# Mutational analysis of a minibinder against a NIPSNAP domain

The target was a bacterial NIPSNAP domain-containing protein, possibly a single domain of a longer chain. Its binding site spanned a helical surface and the adjoining β-strands.

Target sequence: MVVDFRQYTLKTGAVQAFLEMFQNEGLEPQRRILGNFMGLYRTEIGDINQIVMMFGYRDAGERERRRAALYKDPAFSAYLKKARELIVKQEVRLLVAAPCNPRIDGVEA

Starting sequence of the 91-residue minibinder: GPNLSEEEKQRRLDQFRELMGDGKQQQRQRFQQYLQAADQDRAAADNAAMYVGALMDQVEDRLIQSQSPQEKQELEQLFERLLELQERLLQ

The two are predicted to dock like this:
């Protein structure tokens, strides 16, 4: 199992607007096409203009196939153009699960 | 056929390097080997597609930071060309 860990630094004061835009416009295409939404979090202590989201996949090939399909989705494309205006920096990590981690249903090696 | 020629794949990667700068040499060499084998080796195609995905992430990072409408347009075009390459590799 691999995890696509995505951290975004947002413009000062943009967290609420980003969360609303994600909930209203970004979530549906991502859940439909990526399928394994693990969560969206805001930083409460630390760098308060940061959010983190994670998606799980069986392997890197599945991640690439689902993300390629996502970029072609008109609803996601429209959302992404708006969301980029709120983002100052993107940090992406593809993580490999440790053997101790619980399995995620529908995502197998 | 509907697959991108080796020359066209290389042109899109050259465009990336011109706009984004050079990456690590070892990763580029390994990626080039995967890309050359991709039409005949599923594992090589999957590895190449993963590298293209990393390049697309870098283009998106630059799009976020760009203040130039012209640069944004060039980066969006590059992203589309990389996405098309990635889709072919994933078939």
């Amino acid at each position: 199992m691999v995890v696509d860990f995505r951290q975004y630094t947002l413009k000062t004061g943009a967290v609420q607007a980003f969360l609303e835009m994600f909930q209203n416009e970004g979530l549906e295409p991502q859940r439909r096409i990526l399928g394994n939404f693990m969560g969206l979090y805001r930083t409460e202590i630390g760098d308060i203009n940061q959010i983190v989201m994670m998606f799980g996949y069986r392997d890197a090939g599945e991640r690439e196939r689902r993300r390629a399909a996502l970029y072609k989705d008109p609803a996601f494309s429209a959302y992404l153009k708006k969301a980029r205006e709120l983002i100052v920096k993107q940090e992406v990590r593809l993580l490999v699960a440790a053997p101790c981690n619980p399995r995620i249903d529908g995502v197998e090696a | 056929g509907p697959n991108l020629s080796e020359e066209e794949k290389q042109r899109r990667l050259d465009q990336f390097r011109e706009l984004m700068g050079d990456g690590k040499q070892q990763q580029r060499q390994r990626f080039q080997q995967y890309l050359q084998a991709a039409d005949q080796d599923r594992a090589a195609a999957d590895n190449a597609a993963m590298y293209v995905g990393a390049l697309m992430d870098q283009v998106e990072d630059r799009l976020i930071q760009s203040q130039s409408p012209q640069e944004k347009q060039e980066l969006e075009q590059l992203f589309e060309r990389l996405l098309e390459l990635q889709e072919r590799l994933l078939q």

All structures and binding effects described here were computed, not measured. The binder met the target through its helices 3 and 4. Each trial introduced one or more mutations into the parent, the best binder up to that point.

## The strand-facing patch and binder helix 2

Trial 1 made D61->Q in helix 3, where the aspartate hydrogen-bonded to target Q90. The mutation was predicted to be neutral and was not kept. The glutamine only grazed target K89 and Q90, and binder K72 lost its salt bridge to target E85, suggesting that neither original interaction contributed much.

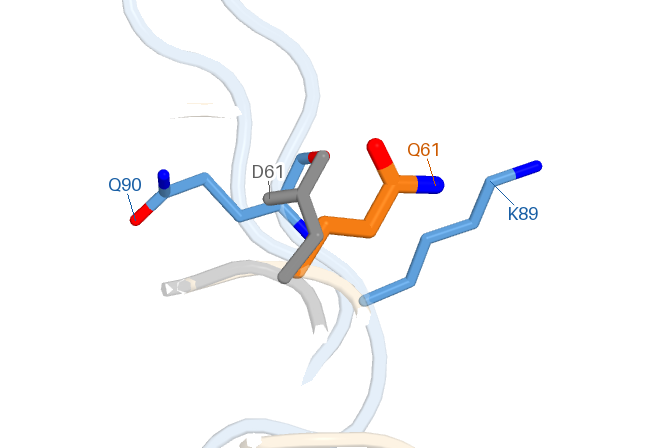
Binder D61->Q beside target K89 and Q90, with the old side chain in gray, the new one in orange and target residues in blue. Here and below, any dashes link polar atoms that lie close in one sampled model; the text counts only contacts that most of the models share.

Trial 2 combined I64->W and F79->I. Binder I64 had rested against target I87, V88 and Q90, and F79 against target Y71. The variant ranked about level with the parent and was set aside. The tryptophan contacted target L80, R84 and I87 and both touched and hydrogen-bonded to target Q90, while I79 made no lasting contact. A gain at one position may have offset a loss at the other.

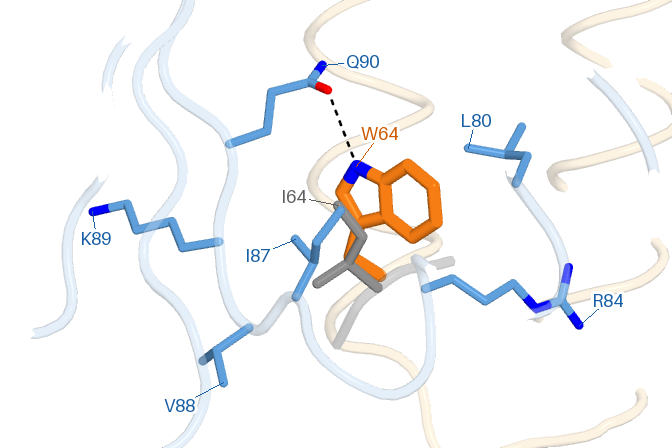
Binder I64->W among target L80, R84, I87, V88, K89 and Q90.

Trial 3 introduced Y34->E in helix 2, where the tyrosine had no stable contact with the target. Predicted binding was stronger, and this design became the parent. E34 also stayed off the target, but binder D46 and D57 gained salt bridges to target R65 and R6, respectively, and binder M50 reached target L94. Other contacts lapsed, including binder L63 against target R84. The benefit was presumably indirect.

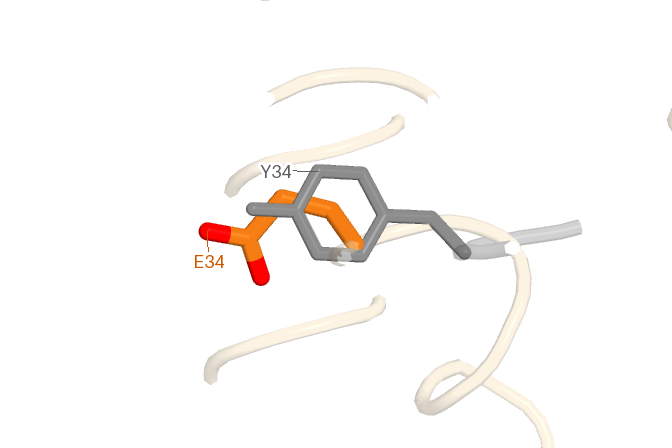
Binder Y34->E, with no target residue close enough to draw.

## The target's helical face and the binder scaffold

Trial 4 tested L83->I in helix 4, where the leucine lay against target A68. The variant ranked worse and was dropped. It could not be placed reliably on the target, so the cause was uncertain, although β-branched isoleucine generally suits a helix less well than leucine.

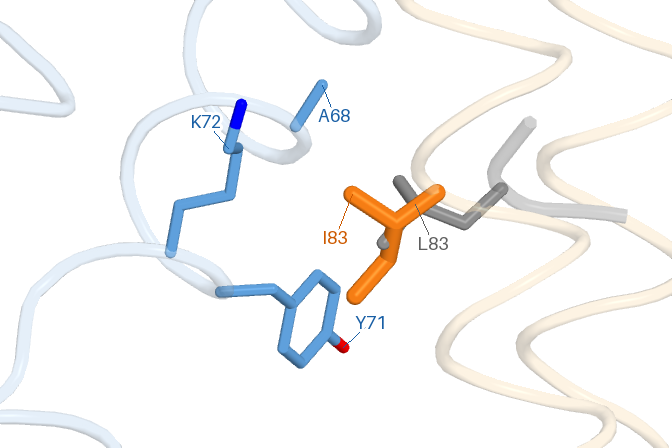
Binder L83->I near target A68, Y71 and K72.

Trial 5 paired M50->R with E87->D. Binder M50 had touched target A60 and L94, and E87 had formed a salt bridge with target K72. The pair was predicted to be deleterious and was not retained. No dependable binding mode emerged. Either a charge on a nonpolar patch or a shorter reach toward the lysine could have been responsible.

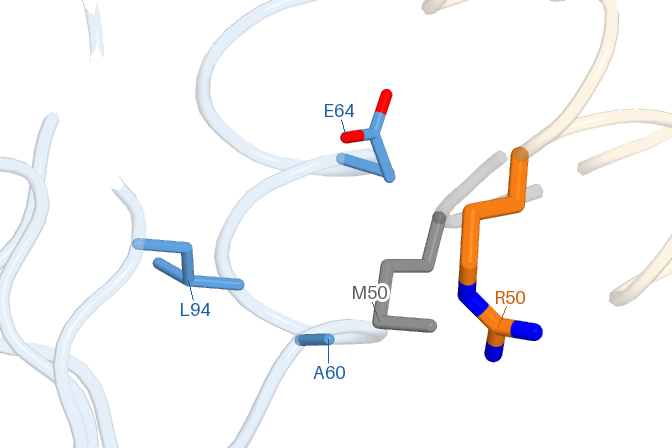
Binder M50->R near target A60, E64 and L94.

Trial 6 combined E60->R with the same E87->D mutation opposite target K72. Binder E60 had formed salt bridges with target R6 and R84 and a hydrogen bond with target Y71. Predicted binding was far weaker, and the parent stood. The complex was not modelled with confidence. Repulsion from the target arginines was a plausible cause, although E60->R was not tested alone.

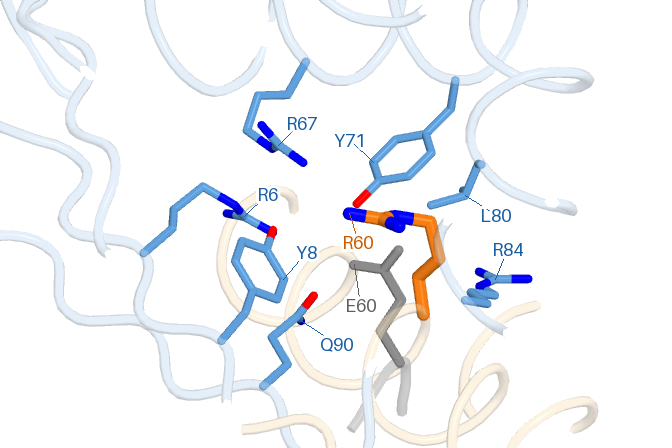
Binder E60->R, overlaid on the parent's pose, near target R6, Y71, R84 and Q90.

Trial 7 made Q26->E at a helix 2 position that did not engage the target. The result was a poorer predicted binder, which was discarded. Its placement on the target was uncertain, and the contacts offered no explanation.

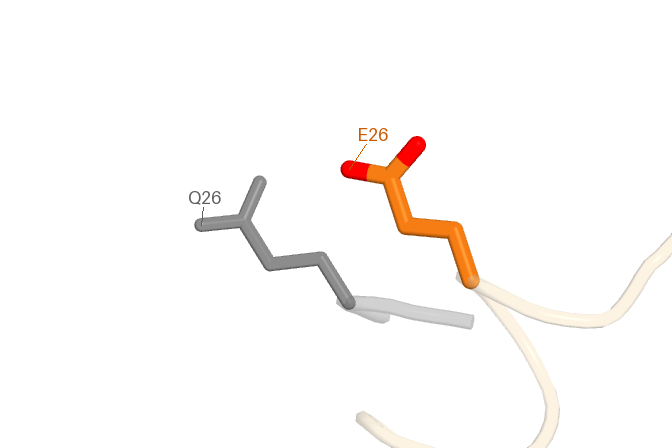
Binder Q26->E, overlaid on the parent's pose, with no target residue nearby.

## The interface center and its surroundings

Trial 8 introduced R12->M, Q58->E and E60->M. Of the replaced residues, only E60 had consistently touched the target, at R6, Y71 and R84. The variant ranked better, and all three mutations were carried forward. M60 settled against target L80 and Q90, while binder E76 took up a salt bridge with target R84. Methionine may have avoided the cost of stripping water from a charged group, though this trial did not separate the mutations.

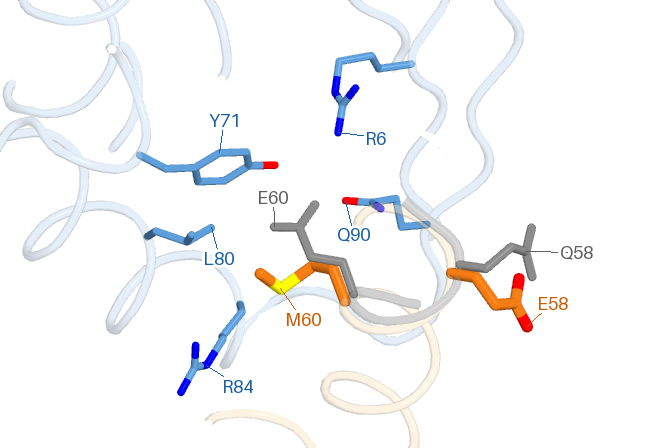
Binder E60->M and Q58->E with target R6, Y71, L80, R84 and Q90.

Trial 9 combined D61->N, E87->Y and L90->Y. Binder D61 had hydrogen-bonded to the backbone of target Q90, E87 had paired with target K72, and L90 had lain against target E64 and R65. Predicted binding weakened, so none was kept. N61 preserved its bond, and the tyrosines hydrogen-bonded to the target backbone at R65, A68 and A69. These bonds may not have repaid the loss of the salt bridges from binder E87 and D46.

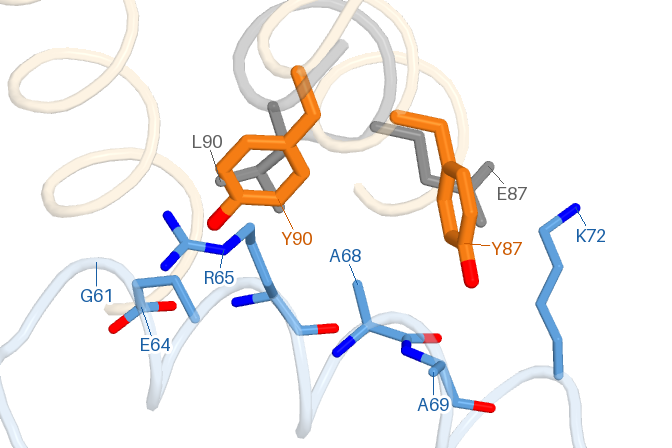
Binder L90->Y and E87->Y along target E64, R65, A68, A69 and K72.

In trial 10, R11->E reversed a helix 1 charge that had no persistent target partner. The design ranked worse and was dropped. E11 likewise found no partner, and binder D46 lost its salt bridge to target R65. The contacts did not show how the two were linked.

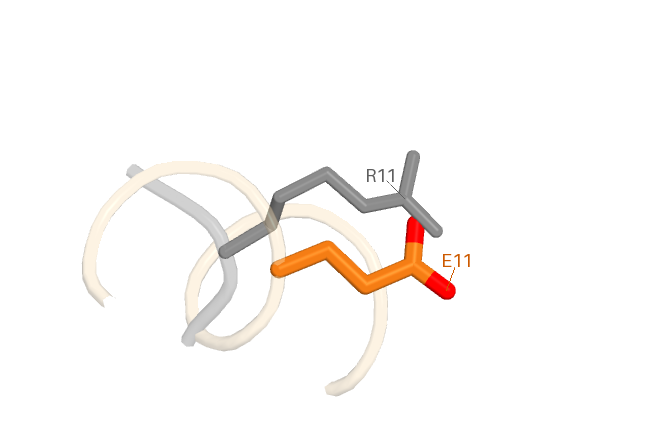
Binder R11->E, with the parent overlaid on the new pose and no target residue nearby.

Trial 11 made the reversion M60->E, replacing the methionine that touched target L80 and Q90. It was predicted to be strongly deleterious, and M60 stayed. The glutamate hydrogen-bonded to target Y71 and Q90 and paired with target R84, but the salt bridges from binder E76 and D46 disappeared. This comparison isolated the value of methionine, and suggested that glutamate's polar contacts did not cover the cost of desolvating it and displacing E76.

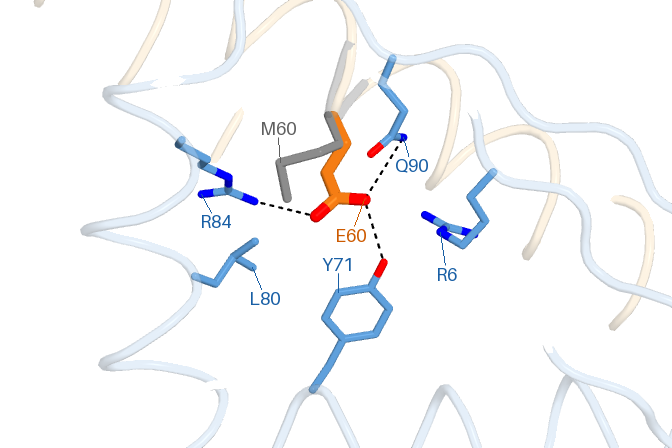
Binder M60->E among target R6, Y71, L80, R84 and Q90.

Trial 12 combined Q26->E with A37->F, both at helix 2 positions lacking stable target contacts. The variant was a better predicted binder and became the parent. Neither new residue engaged the target, although binder A49 now met target E64. Because Q26->E alone had ranked worse in an earlier parent, the gain could have reflected F37, the combination or the changed background.

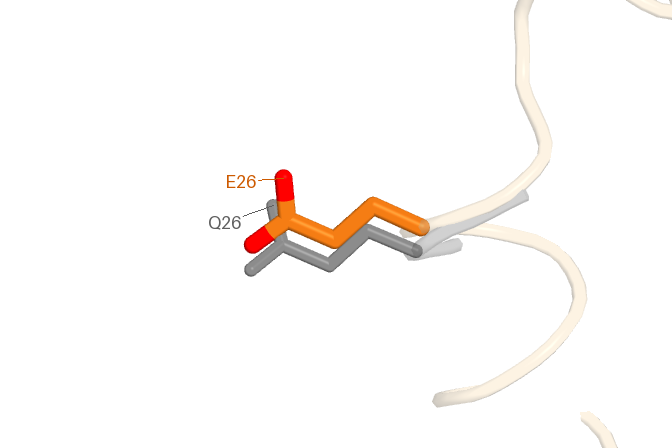
Binder Q26->E, with no target residue within drawing range.

Trial 13 tested M60->D and F79->Q, at positions that touched target Q90 and Y71, respectively. This design ranked worse and was not adopted. D60 hydrogen-bonded to target Y71 and replaced binder E76 as the partner of target R84, while Q79 scarcely reached the tyrosine. The pattern resembled that of glutamate at position 60, but lost aromatic packing may also have mattered.

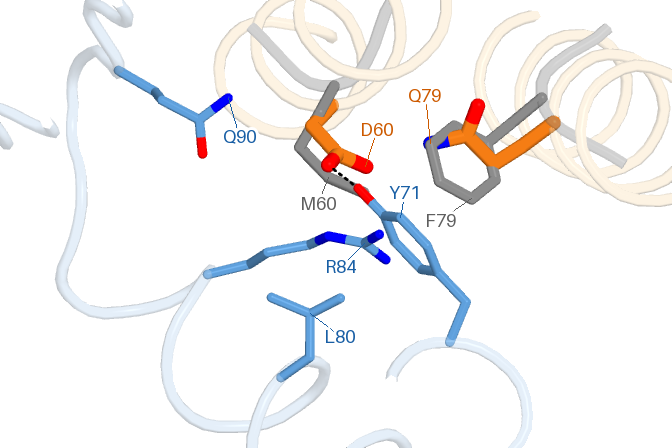
Binder M60->D and F79->Q with target Y71, L80, R84 and Q90.

Trial 14 paired M60->E with D61->E. Both original residues had contacted target Q90, with D61 hydrogen-bonding to its backbone. Predicted binding was much weaker, leaving the parent in place. E61 kept that bond and E60 paired with target R84, but binder E76 lost its salt bridge and binder D57 its backbone hydrogen bond to target Q90. Given trial 11, E60 was the likelier cause.

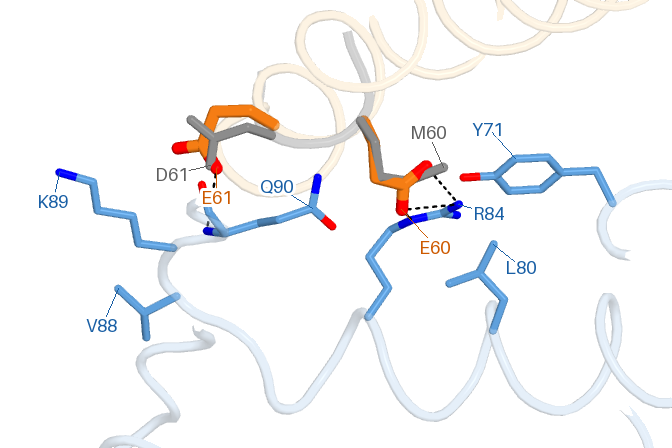
Binder M60->E and D61->E near target Y71, R84, K89 and Q90.

## Helices 3 and 4 around target R65, Y71 and R84

Trial 15 made L55->Q at a helix 3 position with no sustained target contact. The ranking was essentially unchanged, and L55 was retained. Q55 also stayed clear of the target. Binder L63 and I64 gained contact with target R84 while binder A49 left target E64, shifts that may have balanced out.

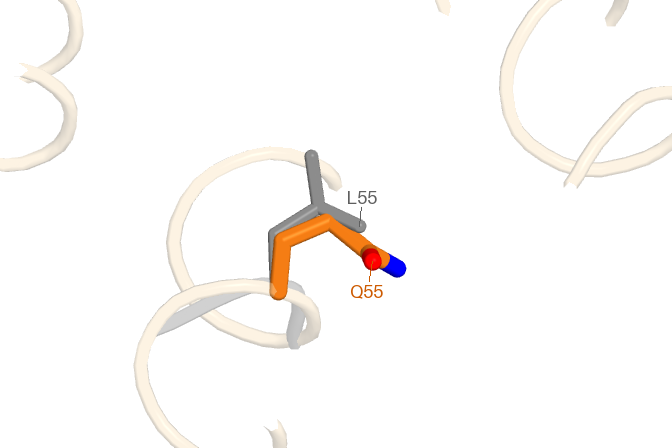
Binder L55->Q, with no target residue close enough to show.

Trial 16 introduced R42->F, replacing an arginine that sat near the like charge of target R65. The mutation was predicted to be deleterious and was discarded. F42 made no lasting target contact, and binder A49 lost touch with target E64. Any relief of repulsion was apparently outweighed, perhaps because arginine better suited the binder's own surface.

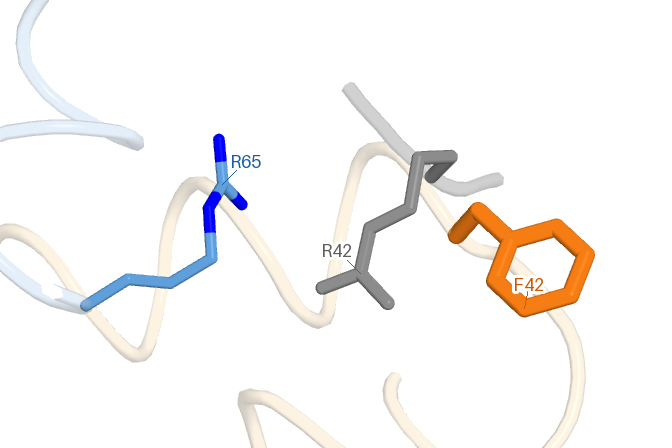
Binder R42->F near target R65.

In trial 17, F79->L replaced the ring that lay against target Y71. The variant was a poorer predicted binder, so F79 remained. L79 only brushed the tyrosine, although binder M60 regained contact with target L80. Isoleucine and glutamine had also failed to maintain packing on target Y71, suggesting that this contact needed the ring's reach and flat surface.

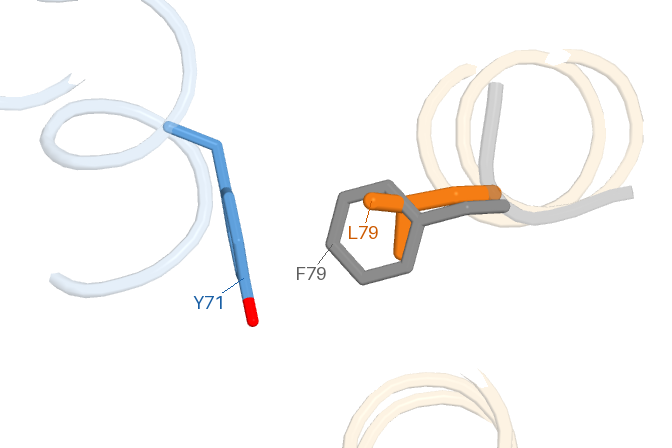
Binder F79->L beside target Y71.

Trial 18 made L63->I, where the leucine had only marginal contact with target R84. The mutation was predicted to be beneficial and was carried forward. I63 packed against that arginine, binder M60 contacted target L80, and binder L90 gained a backbone hydrogen bond to target R65. Since the isomers are equal in size, the gain probably came from a better-fitting shape.

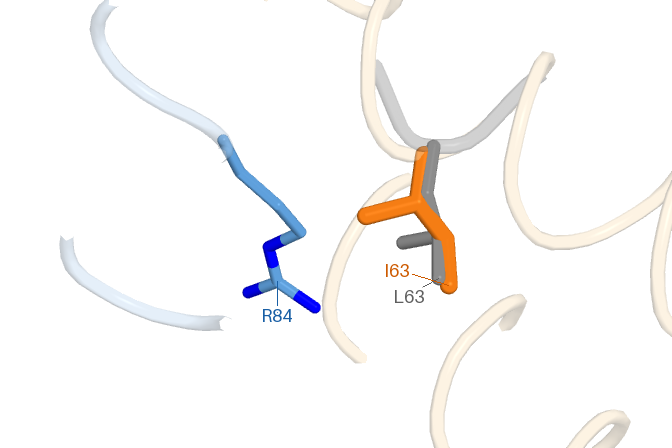
Binder L63->I beside target R84.

Trial 19 combined M60->D, D61->Q and F79->Q. Binder M60 had touched target L80 and Q90, D61 had bonded to the backbone of target Q90, and F79 had rested on target Y71. The variant ranked far worse and was rejected. D60 engaged target Y71 and R84, again at the expense of binder E76. Q61 kept the backbone bond and touched target K89, while Q79 hardly met target Y71. Lost nonpolar packing at positions 60 and 79 probably contributed.

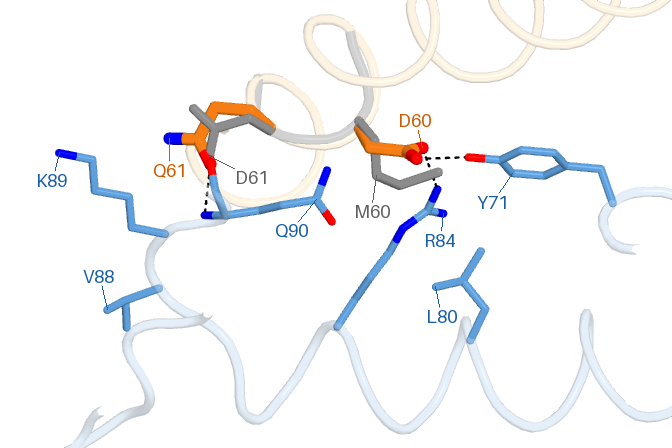
Binder M60->D and D61->Q near target Y71, L80, R84, K89 and Q90.

## The complete interface

The best design came from trial 18 and ranked far better than the start, with a confidently predicted interface. It carried R12->M, Q26->E, Y34->E, A37->F, Q58->E, E60->M and L63->I.

Final sequence: GPNLSEEEKQRMLDQFRELMGDGKQEQRQRFQQELQFADQDRAAADNAAMYVGALMDEVMDRIIQSQSPQEKQELEQLFERLLELQERLLQ

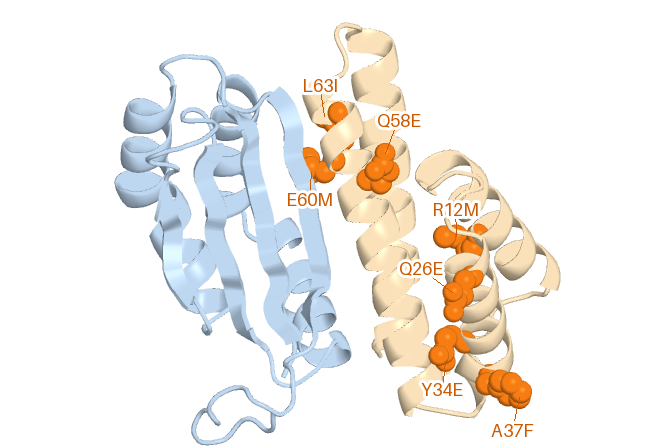
The final complex, with the target in pale blue, the binder in pale orange and side chains that differ from the start as orange spheres.

The predictions favored a nonpolar center on the binder, despite the nearby target arginines. Single mutations supported methionine at position 60 against target L80 and Q90, isoleucine at 63 against target R84, phenylalanine at 79 against target Y71, and leucine at 83 against target A68. Binder M50, M56, I64 and L90 extended this surface. Around it, acidic residues met the target's positive charges: D46 with target R65, D57 with target R6 and R63, E76 with target R84, and E87 with target K72. These pairings were modelled but not tested individually.

The predictions disfavored every variant that put a new charge at binder position 60, even when it formed a salt bridge. They also argued against leucine at 79, isoleucine at 83 and phenylalanine at 42. Mutations away from the interface moved the ranking in both directions and offered no simple rule. Overall, the favored binder combined closely fitted hydrophobic side chains on helices 3 and 4 with surrounding acidic partners for the target's basic residues.